# Reading an antibody interface with a ricin B lectin domain

The starting design is an antibody Fv that sits across loops and strands of a ricin B lectin domain-containing protein from Cyanophyceae. Every structure here is modelled, and every verdict on binding is a prediction from the modelled interface, not a measurement.

Target: MPTLNGSYILKAEGAPTGVIDGKVYALLFEEQQSPEKWAITPVPASNEGVVTIQTSDRSKAWTVSSDQEQEQITVEGLNSNSPAPNQVFRIVWPEPDENRLIQLLTNSSSYGIGRNRIEDRSLLPKRIVSRPDGTEIPVWVCEALR

Starting design: VH: QVQLQESGPGLVKPSETLSLTCTVSGFSVSMYIWHWVRQAPGKGLEWLGVIDNDGRTHYNTPFTSRLTISVDTSKNQFSLKLSSVTAADTAVYYCARKSASYFEHWGQGTLVTVSS VL: EIVLTQSPDFQSVTPKEKVTITCRASQSVYLDLHWYQQKPDQSPKLLIKHVNILQSGIPSRFSGSGSGTDFTLTINSLEAEDAATYYCQQGSVETTTFGQGTKLEIK

Numbering runs sequentially along each chain. Heavy-chain I33, V50, D52, N53 and R56 gather around the target stretch from D120 to L124. Light-chain Y30 and L31 cover a patch that includes target L101, V141 and E143, light-chain D32 forms a salt bridge with target K11, and CDR-L3 rests against target L28 and F29. This design is the first baseline, and any design predicted to improve on the baseline replaces it.

## 1. Light-chain L to D at position 31

Light-chain L31 lies against target E98, R100, L101 and V141. With aspartate, the predicted effect is strongly negative. The antibody can no longer be placed reliably, plausibly because a short, charged side chain suits the nonpolar target L101 and V141 poorly.

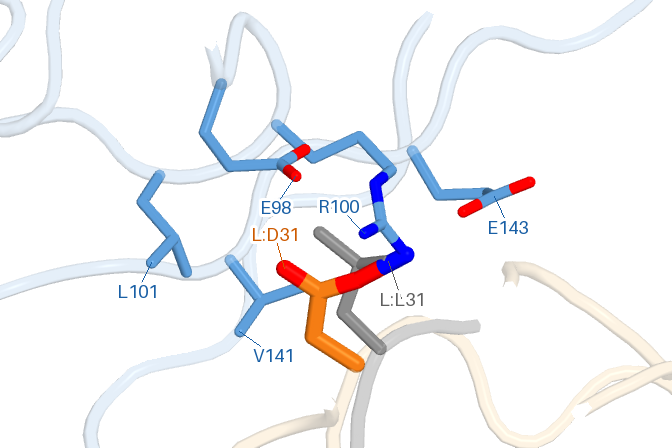
Light-chain L to D at position 31 near target E98, R100, L101, V141 and E143, with the old side chain gray, the new one orange and target residues blue. Throughout, dashed lines are the polar contacts of just the one model drawn; some don't hold up in repeat predictions, and the text doesn't count them.

## 2. Light-chain N to S at position 52

In CDR-L2, N52 only grazes target E98. Serine has a positive predicted effect and enters the baseline. It makes no consistent contact, and two interactions disappear: heavy-chain I33 against target D120, and the hydrogen bond from light-chain S92 to target K11. These contacts do not explain the gain.

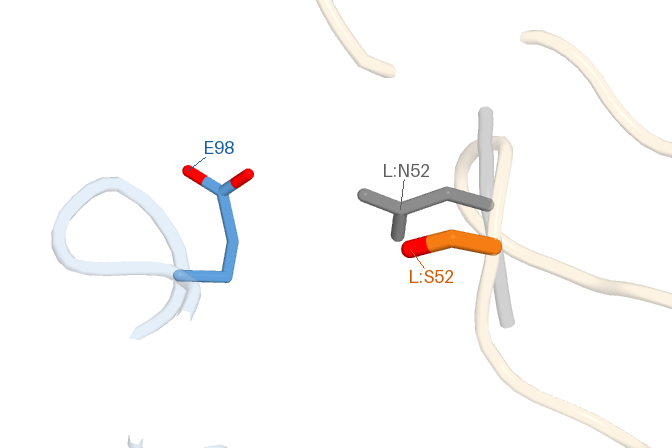
Light-chain N to S at position 52, with target E98.

## 3. Heavy-chain N to I at position 53

N53 in CDR-H2 leans on target R121, and their backbones share a hydrogen bond. The predicted effect of isoleucine is positive, so it is carried forward. Both interactions persist and none is added, leaving the cause unclear.

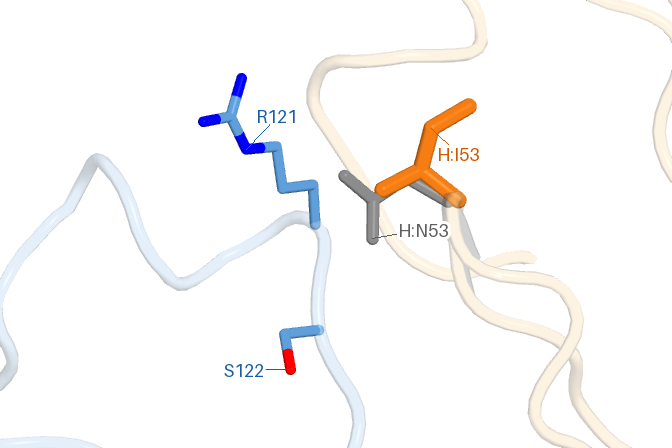
Heavy-chain N to I at position 53, with target R121 and S122.

## 4. Heavy-chain T to R at position 57 and light-chain G to D at position 91

Heavy-chain T57 brushes target L123, while light-chain G91 brushes target G14. Together the substitutions have a strongly negative predicted effect, and neither is kept. The model finds no dependable binding arrangement. Both add bulk and charge that may be hard to accommodate, but either could be responsible.

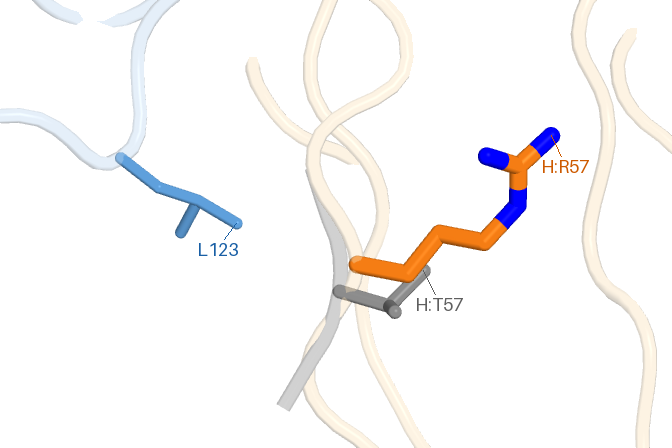
Heavy-chain T to R at position 57, with target L123.

## 5. Heavy-chain M to D at position 31 and A to S at position 100

Heavy-chain M31 has marginal contact with target D120 and R121, and heavy-chain A100 sits against target E13. The predicted effect is positive, and both substitutions join the baseline.

Heavy-chain D31 forms a backbone-to-backbone hydrogen bond with target R121, S100 stays against target E13, and light-chain Y30 reaches target I9. An acid near arginine and a hydroxyl near glutamate are both reasonable chemistry, but their contributions cannot be separated.

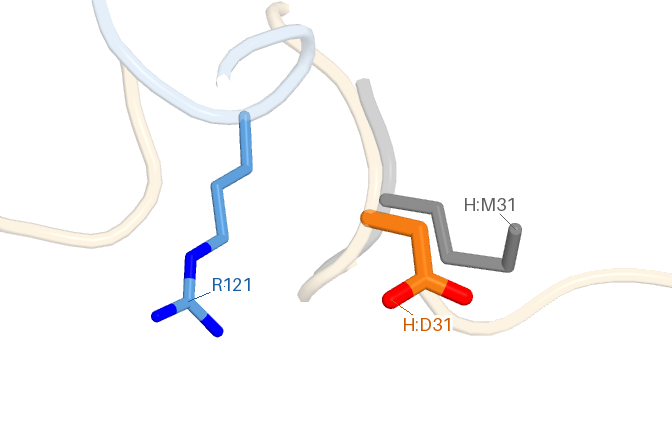
Heavy-chain M to D at position 31, with target R121.

## 6. Light-chain E to V at position 94

E94 in CDR-L3 contacts target L28 and F29, and its backbone hydrogen-bonds to that of L28. Valine gives a positive predicted effect and is retained.

It touches the same pair without the hydrogen bond. The backbone of heavy-chain S99 gains a bond to target R115, heavy-chain H58 loses one to target E31, and light-chain Y30 trades target I9 and K11 for R100 and V141. A compact nonpolar residue probably suits leucine and phenylalanine better than a charged one does.

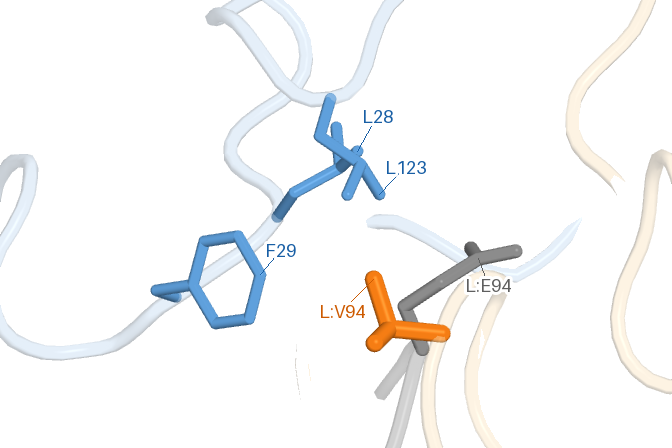
Light-chain E to V at position 94, with target L28, F29 and L123.

## 7. Heavy-chain S to W at position 99

S99 in CDR-H3 makes that backbone hydrogen bond to target R115. For tryptophan, the predicted effect is negative. It merely skims target E13 and D120, and the bond is lost, as is one between heavy-chain I33 and target D120. The large ring may displace the loop, at a cost that a new bond from heavy-chain S100 to target G14 does not repay.

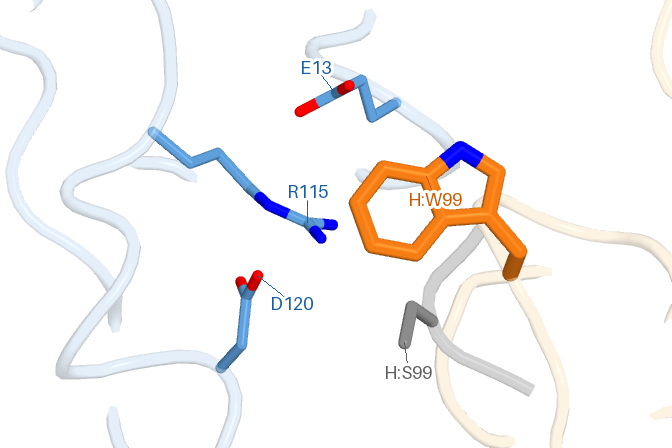
Heavy-chain S to W at position 99, with target E13, R115 and D120.

## 8. Light-chain L to R at position 31

In the current baseline, light-chain L31 still meets target E98, R100, L101 and V141. Arginine's predicted effect is strongly negative, and no trustworthy placement emerges. Although target E98 offers an opposite charge, a long cationic side chain probably fits badly beside target R100 and the two nonpolar residues.

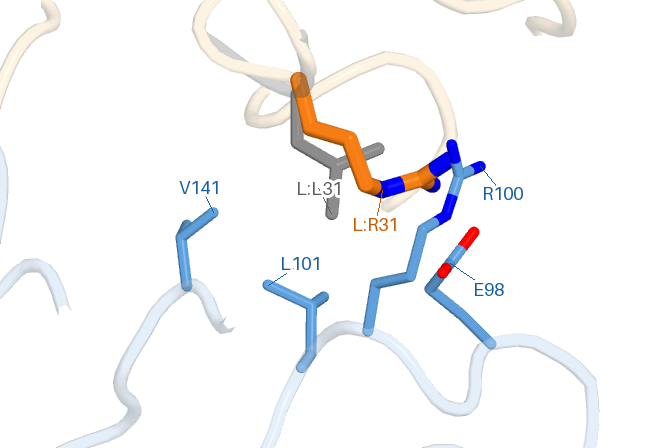
Light-chain L to R at position 31, overlaid on the earlier design's pose, with target E98, R100, L101 and V141.

## 9. Heavy-chain S to D at position 30 and light-chain L to R at position 31

Heavy-chain S30 lightly touches target R121, and light-chain L31 occupies its patch around target L101 and V141. The pair has a strongly negative predicted effect.

The aspartate finds no lasting partner, and the arginine only grazes target E95. Hydrogen bonds to target D120, R115 and C142 disappear. Since arginine alone was strongly negative in design 8, it is the likely cause here.

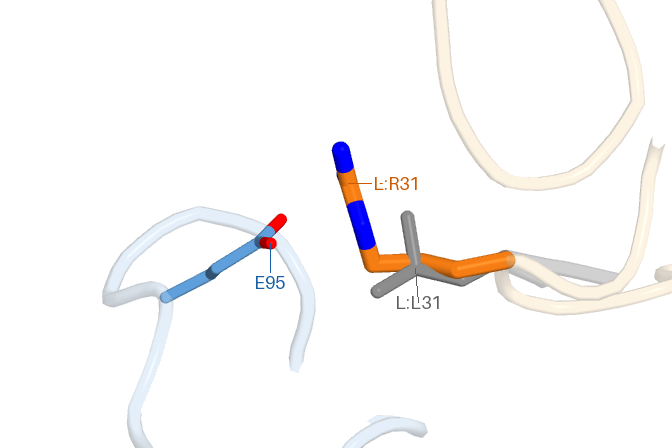
Light-chain L to R at position 31 near target E95, with the old binder overlaid on the new pose.

## 10. Heavy-chain S to Y at position 100

Heavy-chain S100 rests on target E13 and hydrogen-bonds to its backbone. Tyrosine brings a large negative predicted effect. It still touches E13 and reaches target V139, bonding to that backbone instead. However, hydrogen bonds from heavy-chain S99 to target R115 and from light-chain V93 to target G14 are lost, suggesting that the ring unsettles its neighbours.

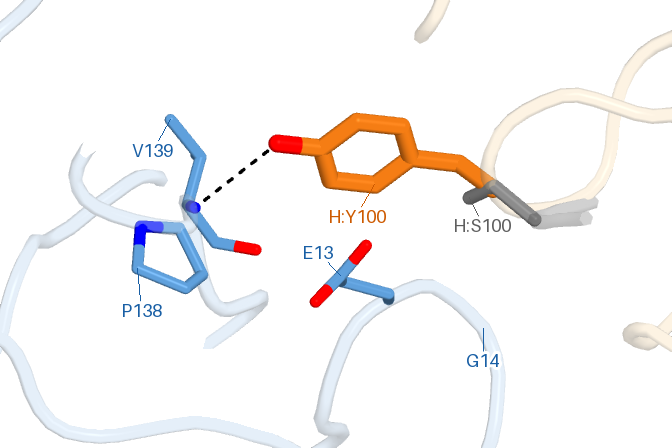
Heavy-chain S to Y at position 100, with target E13, G14, P138 and V139.

## 11. Light-chain V to I at position 94

Light-chain V94 sits against target L28 and F29, and isoleucine adds a single carbon. The predicted effect is strongly negative. Isoleucine keeps both partners and adds target L123, but light-chain Y30 loses target R100, V141 and its bond to C142. The extra bulk may shift the light chain, so size appears to matter alongside nonpolar character.

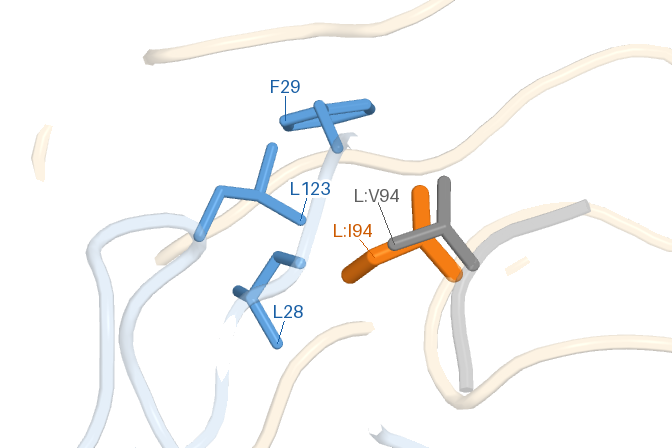
Light-chain V to I at position 94, with target L28, F29 and L123.

## 12. Heavy-chain S to L at position 101

Heavy-chain S101 makes only glancing contact with target E13 and G14. With leucine, the effect is predicted to be strongly negative. It presses more closely on both, and heavy-chain R56 gains target L123. Yet light-chain V93 loses its hold on target G14, and heavy-chain S99 its bond to target R115, perhaps because the neighbouring loops rearrange.

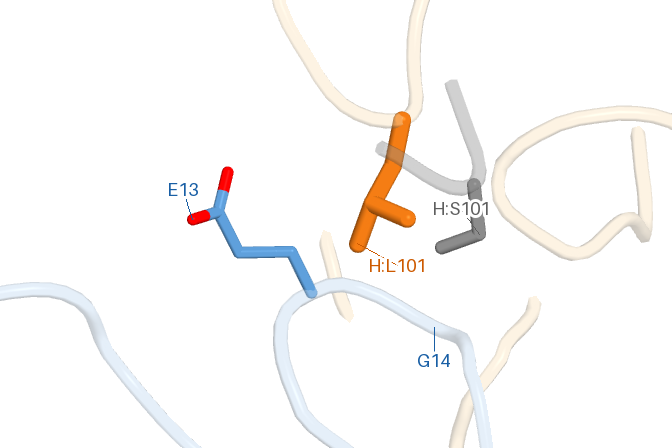
Heavy-chain S to L at position 101, with target E13 and G14.

## 13. Light-chain V to Q at position 93

Light-chain V93 contacts target G14 and L28, sharing a backbone hydrogen bond with G14. Glutamine has a negative predicted effect and settles on no target residue.

Elsewhere, the antibody gains contacts with target K11 and D120, but heavy-chain S99 releases target R115, and light-chain Y30 leaves target R100 and V141. A longer, polar side chain probably cannot seat CDR-L3 as valine does.

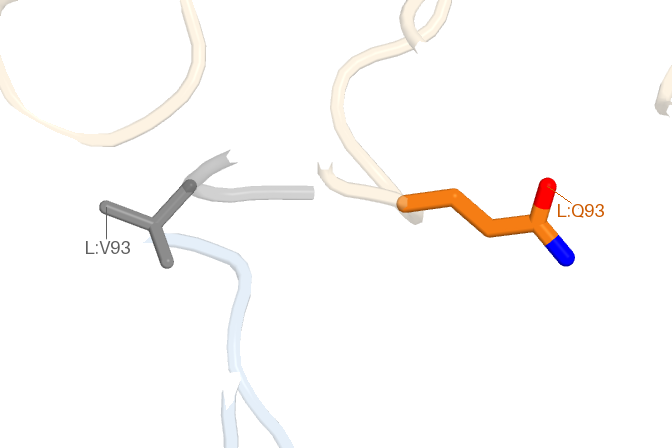
Light-chain V to Q at position 93, with the old binder overlaid on the new pose and no target residue near enough to draw.

## 14. Heavy-chain I to D at position 53

Heavy-chain I53 lies against target R121, their backbones hydrogen-bonded. The predicted effect of aspartate is neutral, so isoleucine stays.

Both interactions survive, and target R121 gains a backbone hydrogen bond from heavy-chain S30 and a salt bridge with heavy-chain D31, without net benefit. Because aspartate matches isoleucine, hydrophobicity alone is unlikely to explain design 3.

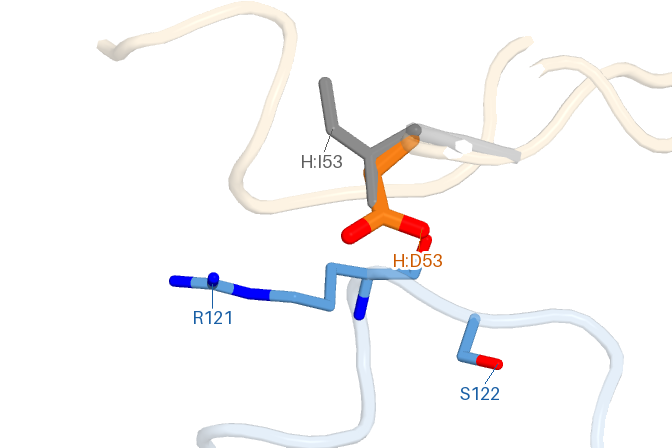
Heavy-chain I to D at position 53, with target R121 and S122.

## 15. Heavy-chain S to A at position 101

This substitution removes the hydroxyl from heavy-chain S101, which skims target E13 and G14. Its predicted effect is strongly negative. Alanine skims the same residues and heavy-chain Y32 gains target D120, but the bond between light-chain V93 and target G14 breaks. Leucine also cost that bond, so serine's hydroxyl may help organize the surrounding loops.

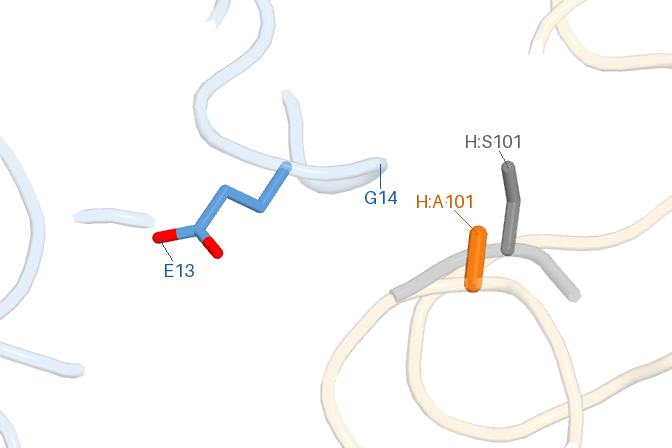
Heavy-chain S to A at position 101, with target E13 and G14.

## 16. Light-chain Y to F at position 30

Light-chain Y30 covers target R100, V141, C142 and E143, and hydrogen-bonds to the C142 backbone. Phenylalanine leaves the prediction essentially unchanged, and the baseline keeps tyrosine. The ring retains all its neighbours without the hydrogen bond, suggesting that the hydroxyl is dispensable.

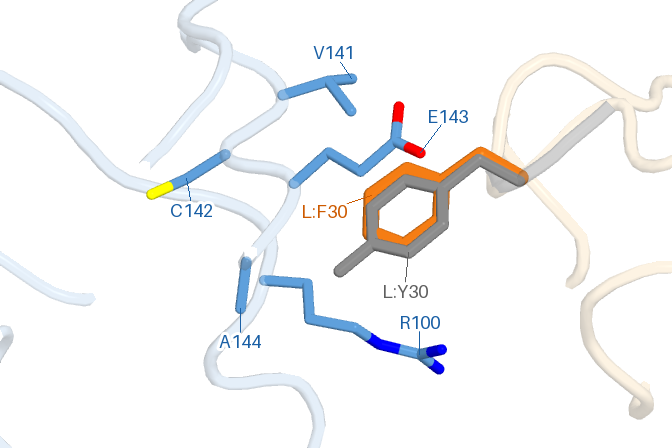
Light-chain Y to F at position 30, with target R100, V141, C142, E143 and A144.

## 17. Light-chain L to Y at position 31

Light-chain L31 nestles among target E98, R100, L101 and V141. For tyrosine, the predicted effect is negative. It keeps only R100 and V141, while light-chain Y30 loses those same residues and its bond to target C142. Light-chain V94 gains target L123. The adjacent rings may compete for one surface, though tyrosine costs less than either charged replacement.

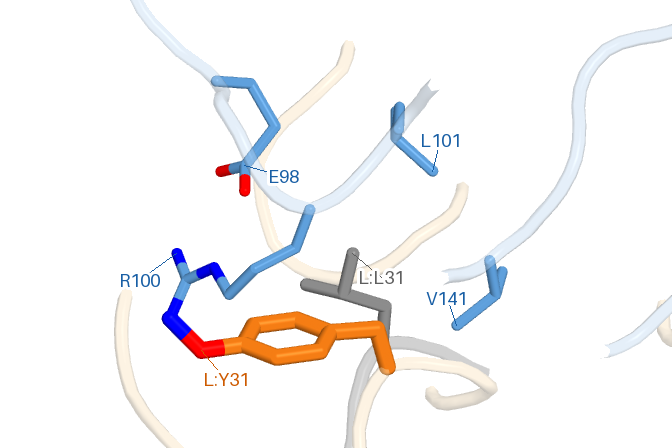
Light-chain L to Y at position 31, with target E98, R100, L101 and V141.

## What this target wants from a binder

The best design is design 6, predicted to bind far better than the start. It carries heavy-chain D31, I53 and S100 with light-chain S52 and V94, and its interface is modelled with confidence.

Final design: VH: QVQLQESGPGLVKPSETLSLTCTVSGFSVSDYIWHWVRQAPGKGLEWLGVIDIDGRTHYNTPFTSRLTISVDTSKNQFSLKLSSVTAADTAVYYCARKSSSYFEHWGQGTLVTVSS VL: EIVLTQSPDFQSVTPKEKVTITCRASQSVYLDLHWYQQKPDQSPKLLIKHVSILQSGIPSRFSGSGSGTDFTLTINSLEAEDAATYYCQQGSVVTTTFGQGTKLEIK

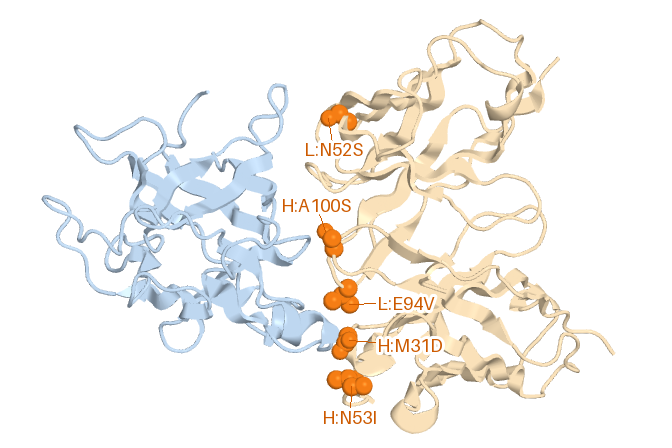
The final complex, with the target pale blue, the antibody pale orange and side chains that differ from the start as orange spheres.

On the light chain, the predictions favor nonpolar side chains of closely matched size: leucine at 31 against target L101 and V141, and valines at 93 and 94 along target G14, L28 and F29. Position 30 accepts tyrosine or phenylalanine, and serine is preferred to asparagine at 52. Light-chain D32, never varied, supplies the salt bridge to target K11.

On the heavy chain, the predictions favor serines at 99 to 101, near target E13, G14 and R115. Positions 31 and 53 hold target R121 through backbone bonds, with isoleucine or aspartate serving at 53, and aspartate at 31 supported only jointly with S100. Heavy-chain I33, V50 and D52 surround target L123, though no alternatives were tried.

The predictions argue against charge or tyrosine at light-chain 31, glutamine at light-chain 93, isoleucine at light-chain 94, bulk at heavy-chain 99 to 101, and loss of the hydroxyl at heavy-chain 101. Overall, they favor preserving the backbone hydrogen bonds to target G14 and R115 over reaching for extra contacts with larger side chains.